Reading a nanobody interface one mutant at a time

The target is mitochondrial Cx9C motif-containing protein 4 from Sordariomycetes, or possibly one domain of it.

Target sequence: MAPEEDIQAKPPCHPRACAIQDCLTKNSYNEARCQHLIDALYDCCDAFYRKNGDDASTVSCPKPNLLRLKLSQRQKEQARRAQ

Starting nanobody, numbered sequentially along the chain: EVQLQASGGGFVQPGGSLRLSCAASGSLSSVFGVGWFRQAPGKEREFVSAIRTDSSGTSYYADSVKGRFTISRDNSKNTVYLQMNSLRAEDTATYYCAPLLYYSGFSDIEYWGQGTQVTVSS

Computed backbone of the complex, before any changes:
């Protein structure tokens, strides 16, 4: 689904957040099996904060500083694997 | 912001039962649910059970405990319970409860507290 549709959900990004927790609880909290859903949520949250500013909030998303840390860690991990 | 405290552990014979409690201070309305995890000496912490704290109240169980453990919630006491029946030696561990956030997995839980010890031995 497009990030714009999920940003407009109530609360914002909620469908992606629910998908993560449904996946984690069904897979005994094995994050590796759910990583693609976690990545999709972080993309939605990034778009949410870009559109609404860092003072906005949703229960579906980490605070902006933590989100940016997680996105930076993902990019470094991806760059490491590409070498 | 919610803090959770696990209690109710003890020493029990195989086949016995215990009920663990996870008391919340603060509101559970901003979290997906409450999860139980356990760690035996020399092993990694593993998921045991979870319950959603929204209106659905859906419960989840690791395969190793399905049919033996039951998770429940008492909203009037702001407490989540784990009823453990047909206990086995392999259930011996320190049990922790933690808030499950919509956006966080196992690796994002920063504070686990002291936990409560469950020992199953004859």

All structures and binding effects here are computed, and none has been measured by experiment.

What happens with lysine in place of Phe32, a CDR1 residue of the binder that rests against the target's Gln21?

Prediction: The mutant binds more weakly, and the starting design remains the incumbent. No reliable pose emerges. A flexible, charged chain is probably a poor substitute for a flat ring against the glutamine.

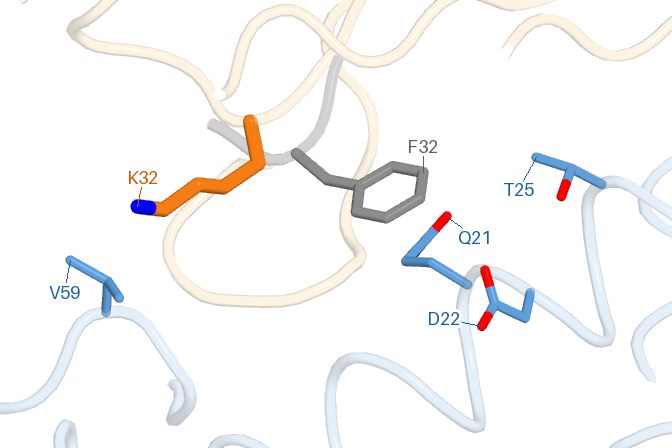
Lysine in place of Phe32, overlaid on the earlier pose near target Gln21, Asp22, Thr25 and Val59, with the old side chain gray, the new one orange and target residues blue. Throughout, dashed lines are the polar contacts of just the one model drawn; some don't hold up in repeat predictions, and the text doesn't count them.

In CDR3, Tyr102 lies against the target's His14, Ala17, Val59 and Ser60, and Tyr103 against its Ser60, Cys61 and Pro62. How does the binder fare with phenylalanine in place of Tyr102 and arginine in place of Tyr103?

Prediction: A loss, with no dependable model of the complex. Putting a charge on this largely nonpolar patch may be the costlier change, but the pair cannot be separated.

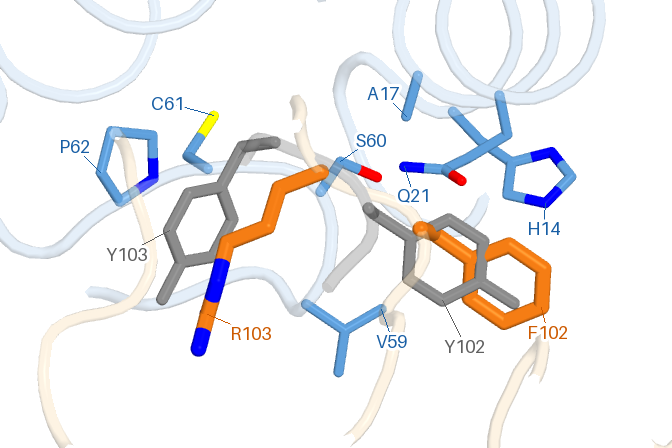
Phenylalanine in place of Tyr102 and arginine in place of Tyr103, with target His14, Ala17 and Val59 to Pro62.

Ser107 in CDR3 hydrogen-bonds to the target's Glu31 through both backbone and side chain. What about histidine in place of Ser107?

Prediction: The change is neutral and is not kept. Histidine leans on Glu31 without those hydrogen bonds, so packing may make up for their loss.

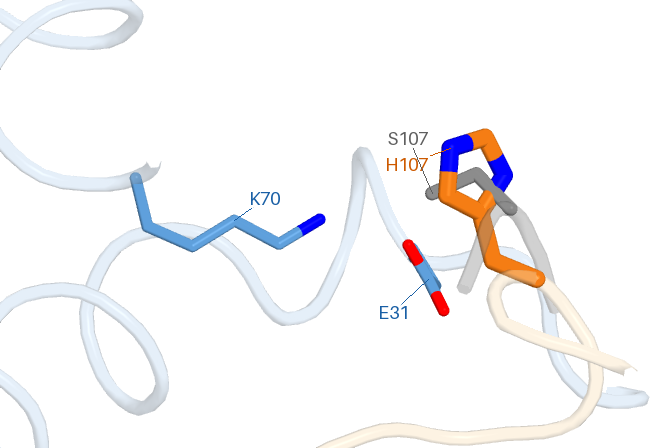
Histidine in place of Ser107, with target Glu31 and Lys70.

Leu100 in CDR3 sits against Tyr29, in a loop of the target. What does glutamate in place of Leu100 do?

Prediction: Binding weakens, and the mutant cannot be placed with confidence. A carboxylate pressed against an aromatic ring would give up water and receive little in return.

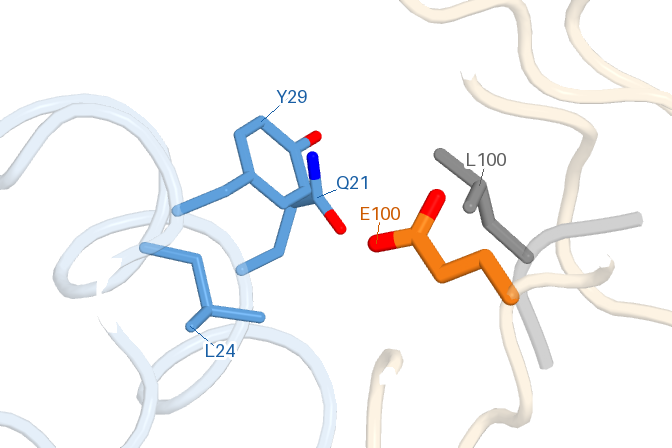
Glutamate in place of Leu100, with target Gln21, Leu24 and Tyr29.

Next to Ser107 and its bonds to the target's Glu31, the binder's Asp108 forms a salt bridge with target Lys70, though it also lies near the like charge of Glu31. What follows from phenylalanine in place of Ser107 and methionine in place of Asp108?

Prediction: The pair is deleterious and leaves the pose uncertain. Two nonpolar side chains probably suit this charged area badly, and methionine cannot form the salt bridge.

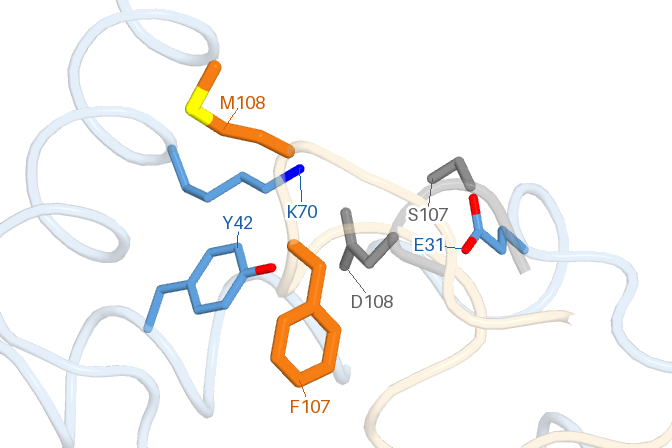
Phenylalanine in place of Ser107 and methionine in place of Asp108, overlaid on the earlier pose with target Glu31, Tyr42 and Lys70.

Return to the binder's contact with target Tyr29. How does tyrosine in place of Leu100 compare?

Prediction: This mutant is less likely to bind, by the model, which finds no convincing pose. Taken with glutamate, the result suggests a site that prefers a modestly sized, nonpolar side chain.

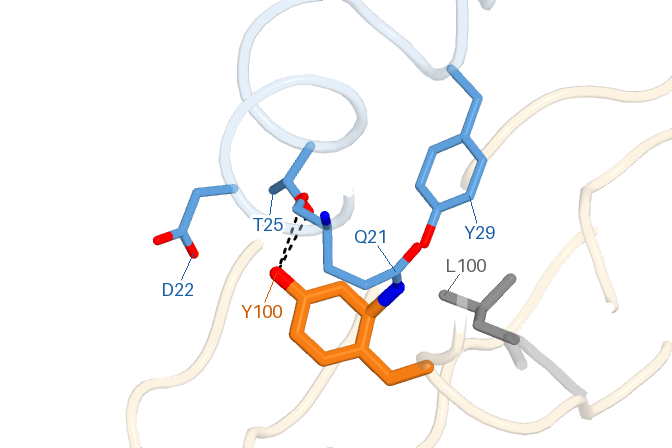
Tyrosine in place of Leu100, with target Gln21, Asp22, Thr25 and Tyr29.

Gly105 in CDR3 only grazes the target's Leu24, Tyr29 and Glu31. What is the effect of histidine in place of Gly105?

Prediction: Little difference, so the incumbent stands. His105 makes a backbone hydrogen bond to Glu31, the binder's Tyr102 makes one to target Gln21, and Asp108 no longer sits close to Glu31. These contacts look helpful and do not explain the lack of a gain.

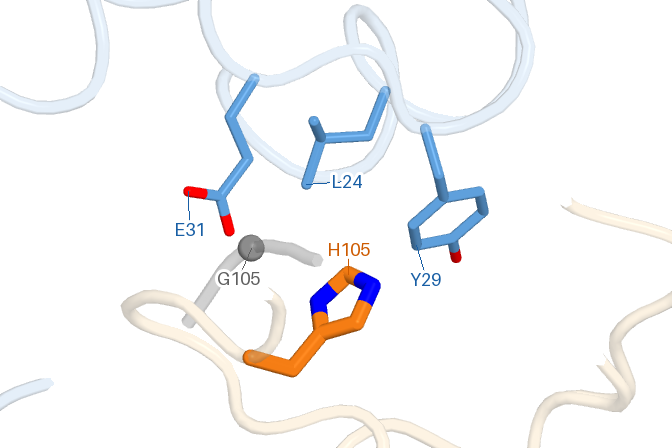
Histidine in place of Gly105, with target Leu24, Tyr29 and Glu31.

Leu101 in CDR3 hydrogen-bonds through its backbone to the target's Gln21. Suppose we combine glycine in place of Leu101 with threonine in place of Gly105, which has only its glancing contacts?

Prediction: Neutral overall, and neither change is kept. Gly101 retains the backbone bond, while Thr105 touches target Leu24, Glu31 and Ile38 and hydrogen-bonds to Glu31. Asp108 is again clear of Glu31, but the binder's Tyr103 loses target Ser60 and its Phe106 loses a backbone bond to Glu31. Benefits and costs may cancel.

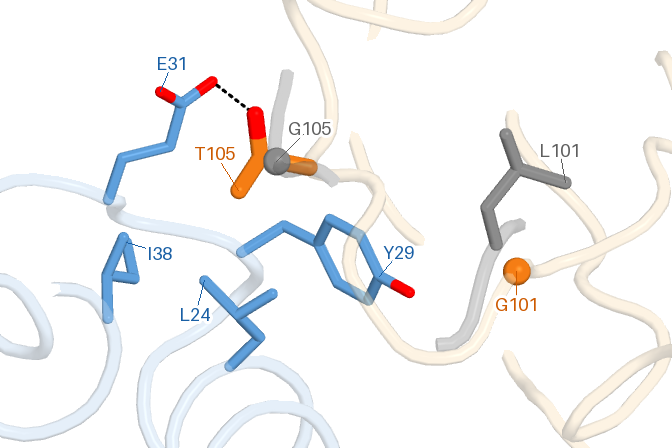
Glycine in place of Leu101 and threonine in place of Gly105, with target Leu24, Tyr29, Glu31 and Ile38.

Ser30 in CDR1 brushes the target's Val59. What comes of alanine in place of Ser30?

Prediction: Binding is essentially unchanged, and serine stays. Alanine is just as loosely in touch with Val59, so the hydroxyl seems to contribute little.

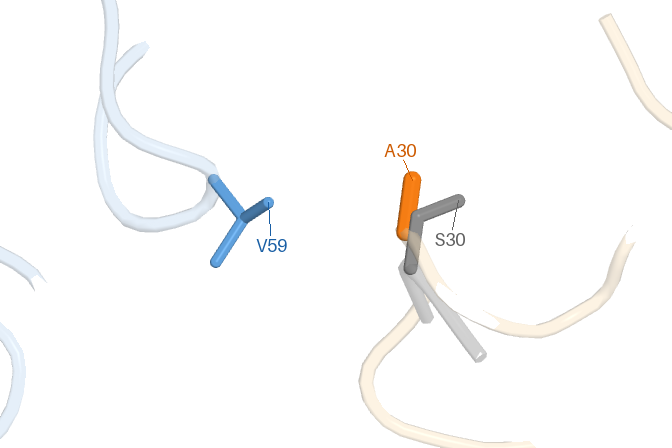
Alanine in place of Ser30, with target Val59.

The incumbent still has glycine skimming the target's Leu24, Tyr29 and Glu31. What happens with valine in place of Gly105?

Prediction: A large gain, and this mutant becomes the incumbent. Valine settles against target Leu24, Glu31 and Ile38. Elsewhere, the binder's Tyr60 reaches target Lys26, Tyr102 adds contact with Cys18 and a backbone bond to Gln21, and Asp108 is no longer near Glu31. A compact nonpolar group plausibly fills space that glycine leaves empty and steadies the loop. Histidine is bulkier and more polar, while threonine has the same shape but brings a hydroxyl and came with a second change.

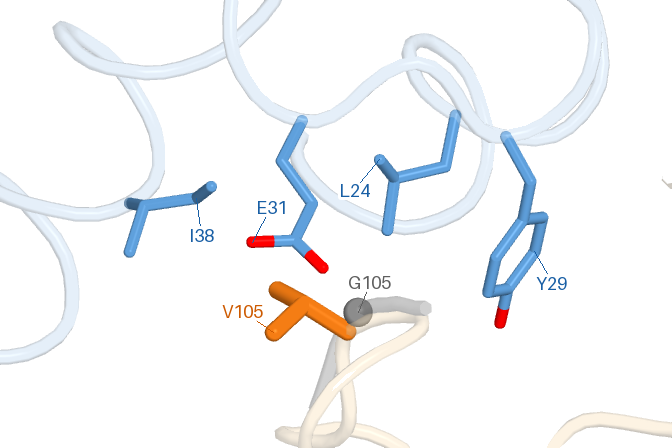
Valine in place of Gly105, with target Leu24, Tyr29, Glu31 and Ile38.

Ala50 in CDR2 makes only marginal contact with Thr25 on a target helix. What about tyrosine in place of Ala50?

Prediction: The mutant binds far more weakly and has no trustworthy pose. There is probably too little room for a ring here. A light contact need not mean there is space to fill.

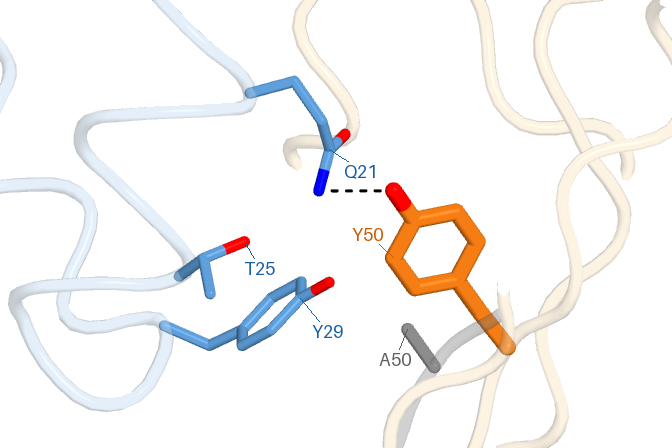
Tyrosine in place of Ala50, with target Gln21, Thr25 and Tyr29.

Phe106 in CDR3 lies against the target's Tyr29. How does arginine in place of Phe106 fare?

Prediction: It binds more tightly and takes over as the incumbent. Arginine hydrogen-bonds to the backbone of target Ser28, and its own backbone bonds to Glu31. Its long chain can reach polar groups that phenylalanine cannot bond to, and a positive charge may suit the neighbourhood of Glu31, although no salt bridge appears.

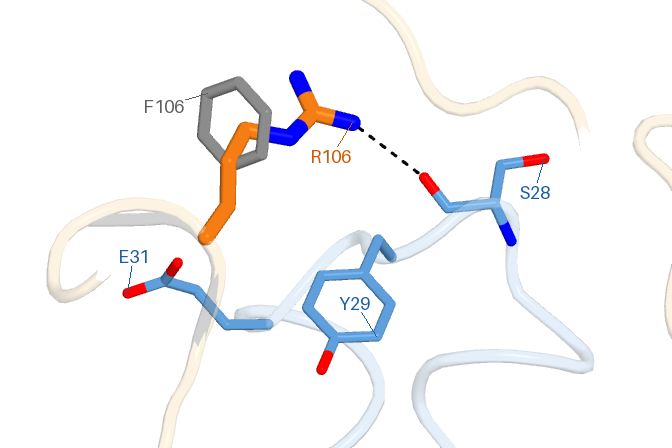
Arginine in place of Phe106, with target Ser28, Tyr29 and Glu31.

The binder's Ser104 makes a backbone hydrogen bond to target Gln21, and Val105 touches Leu24, Glu31 and Ile38. What results from asparagine in place of Ser104 and aspartate in place of Val105?

Prediction: A large loss, with no clear pose. Aspartate would put a negative charge among nonpolar residues and next to Glu31, which makes it the likelier cause, though asparagine may contribute.

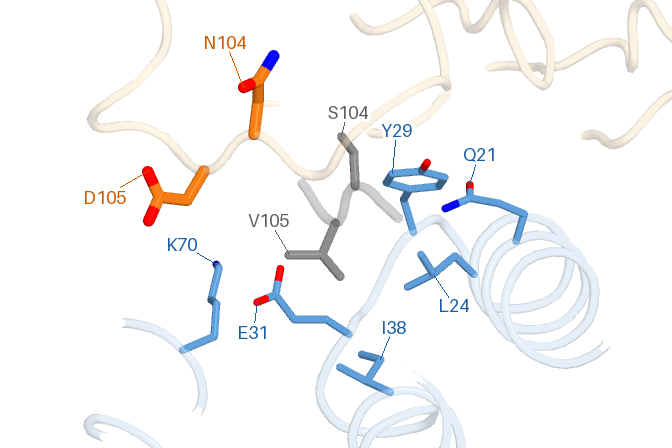
Asparagine in place of Ser104 and aspartate in place of Val105, overlaid on the earlier pose with target Gln21, Leu24, Tyr29, Glu31, Ile38 and Lys70.

Val34 in CDR1 has no consistent contact with the target, whereas Leu100 rests on its Tyr29. What do isoleucine in place of Val34 and isoleucine in place of Leu100 do together?

Prediction: The pair is beneficial, and both changes pass into the new incumbent. Ile34 still makes no lasting target contact, and Ile100 stays on Tyr29. The framework's Phe47 picks up target Thr25, but Phe37 loses Tyr29, Val105 loses Leu24, and Ser107 loses a hydrogen bond to Glu31. The contacts do not account for the gain. Better packing within the nanobody is possible, and neither change can be credited alone.

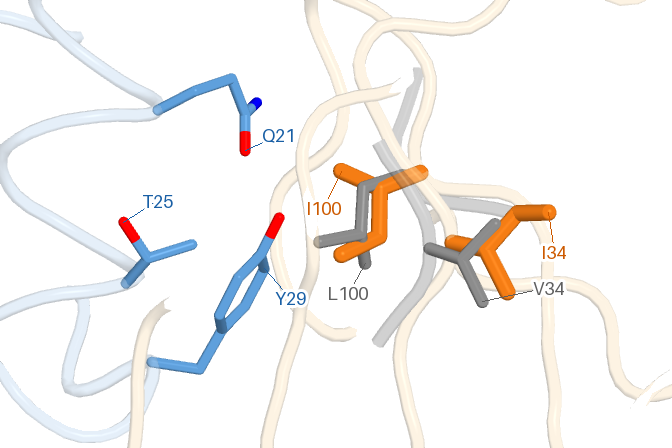
Isoleucine in place of both Val34 and Leu100, with target Gln21, Thr25 and Tyr29.

The binder's Asp108 still forms its salt bridge with target Lys70. What is the effect of proline in place of Asp108?

Prediction: Strongly deleterious. Proline makes no stable contact with the target. The binder's Phe47 also loses target Ser28, Tyr103 loses Ser60, and Ser104 loses its backbone bond to Gln21. Besides removing the charge pair, the rigid ring probably distorts CDR3.

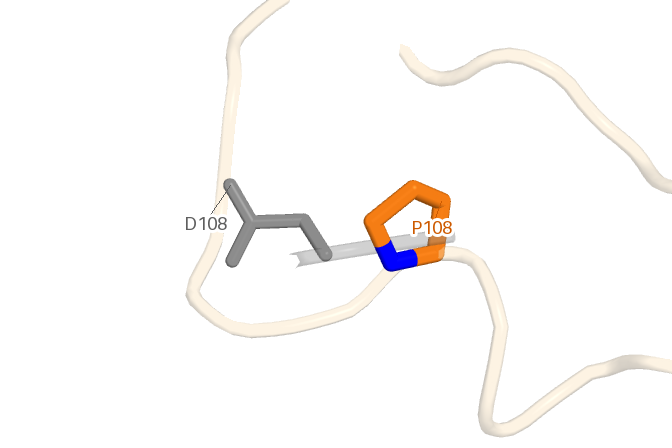
Proline in place of Asp108, with the earlier binder overlaid on the new pose and no target residue near enough to draw.

Leu101 meets the target through its backbone bond to Gln21. What happens with isoleucine in place of Leu101?

Prediction: The mutant is much less likely to bind, by the model. The backbone bond survives and the binder's Phe37 regains target Tyr29, so the contacts offer no explanation. Isoleucine branches right next to the backbone, which may strain the loop in a way that leucine and glycine do not.

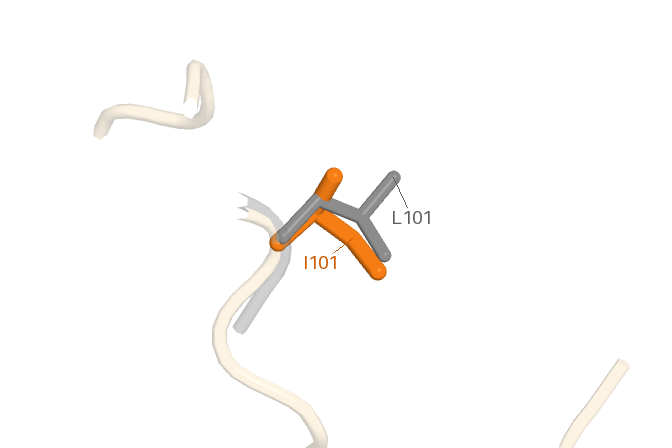
Isoleucine in place of Leu101, with no target residue near enough to draw.

With the binder's Ile100 on target Tyr29 and Leu101 bonded to Gln21, what about leucine in place of Ile100 and valine in place of Leu101?

Prediction: Binding is far weaker, and the incumbent holds. Both contacts persist and Phe37 again touches Tyr29, so the cause is not evident at the interface. Valine branches as isoleucine does, which fits the same strain at position 101, but the return to leucine at 100 could also cost something.

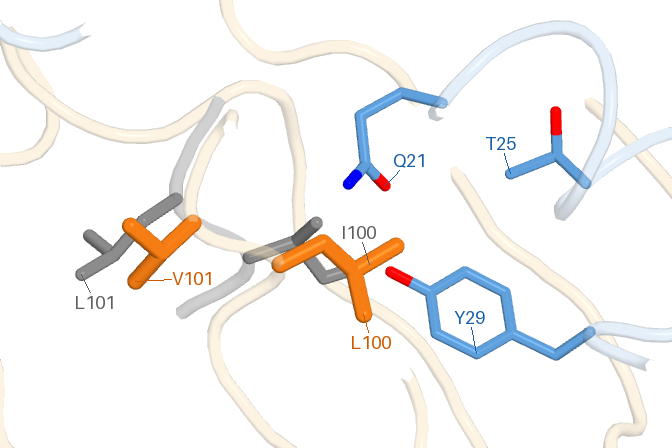
Leucine in place of Ile100 and valine in place of Leu101, with target Gln21, Thr25 and Tyr29.

The binder's Tyr103 covers target Ser60, Cys61 and Pro62, while Ile109 in CDR3 just grazes Tyr29. What follows from leucine in place of Tyr103 and aspartate in place of Ile109?

Prediction: A large loss, and no credible pose. Leucine lacks the flat face that tyrosine offers the target loop, and aspartate puts a charge where a nonpolar group may support CDR3. Either could be responsible.

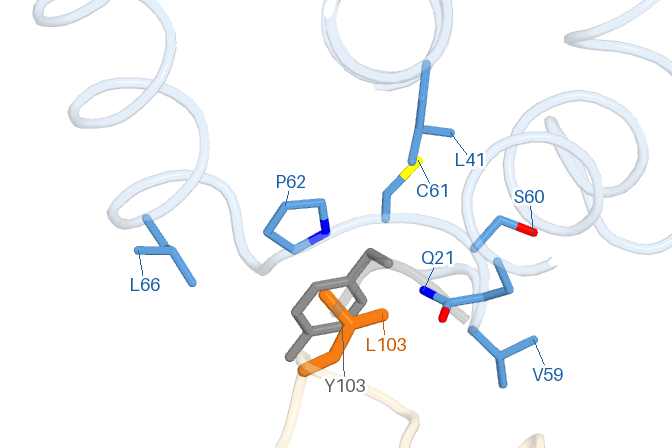
Leucine in place of Tyr103, overlaid on the earlier pose with target Gln21, Leu41, Val59 to Pro62 and Leu66.

The best design overall carries Ile34, Ile100, Val105 and Arg106. It is predicted to bind far more tightly than the start, and its interface is modelled with moderate confidence.

Final sequence: EVQLQASGGGFVQPGGSLRLSCAASGSLSSVFGIGWFRQAPGKEREFVSAIRTDSSGTSYYADSVKGRFTISRDNSKNTVYLQMNSLRAEDTATYYCAPILYYSVRSDIEYWGQGTQVTVSS

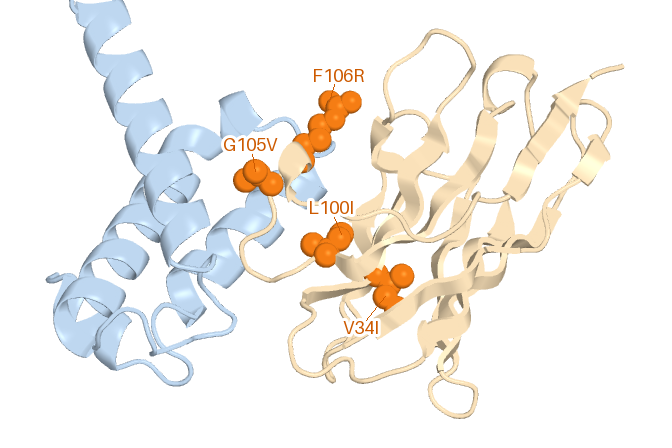
The final complex, with the target pale blue, the binder pale orange and side chains that differ from the start as orange spheres.

What, then, does this target want from a binder? The predictions favor a CDR3 whose backbone hydrogen-bonds to target Gln21 from positions 101, 102 and 104, and to Glu31 from 106. The clearest single gain comes from a small nonpolar side chain at 105, where valine meets the target's Glu31 and Ile38. Arginine is preferred to phenylalanine at 106, although its bond to target Ser28 is absent from the final model. Position 100 suits a medium aliphatic residue against target Tyr29, with isoleucine favored in company with Ile34.

The predictions also favor keeping the binder's Phe32 against target Gln21 and Asp108 paired with Lys70. Tyr102 covers the target's His14, Ala17, Cys18 and Val59, and Tyr103 covers Ser60 to Pro62, though neither tyrosine was changed alone. The framework adds Phe47 on target Thr25, Ser28 and Tyr29, and Tyr60 on Asp22, Thr25 and Lys26, both untested. Binder positions 30 and 107 tolerate alanine and histidine, respectively.

The models argue against lysine at 32, bulk at 50, glutamate or tyrosine at 100, branching next to the backbone at 101 and proline at 108. On the weaker evidence of paired changes, they also discourage giving up the ring at 103, placing a negative charge at 105 or 109, and making both 107 and 108 nonpolar.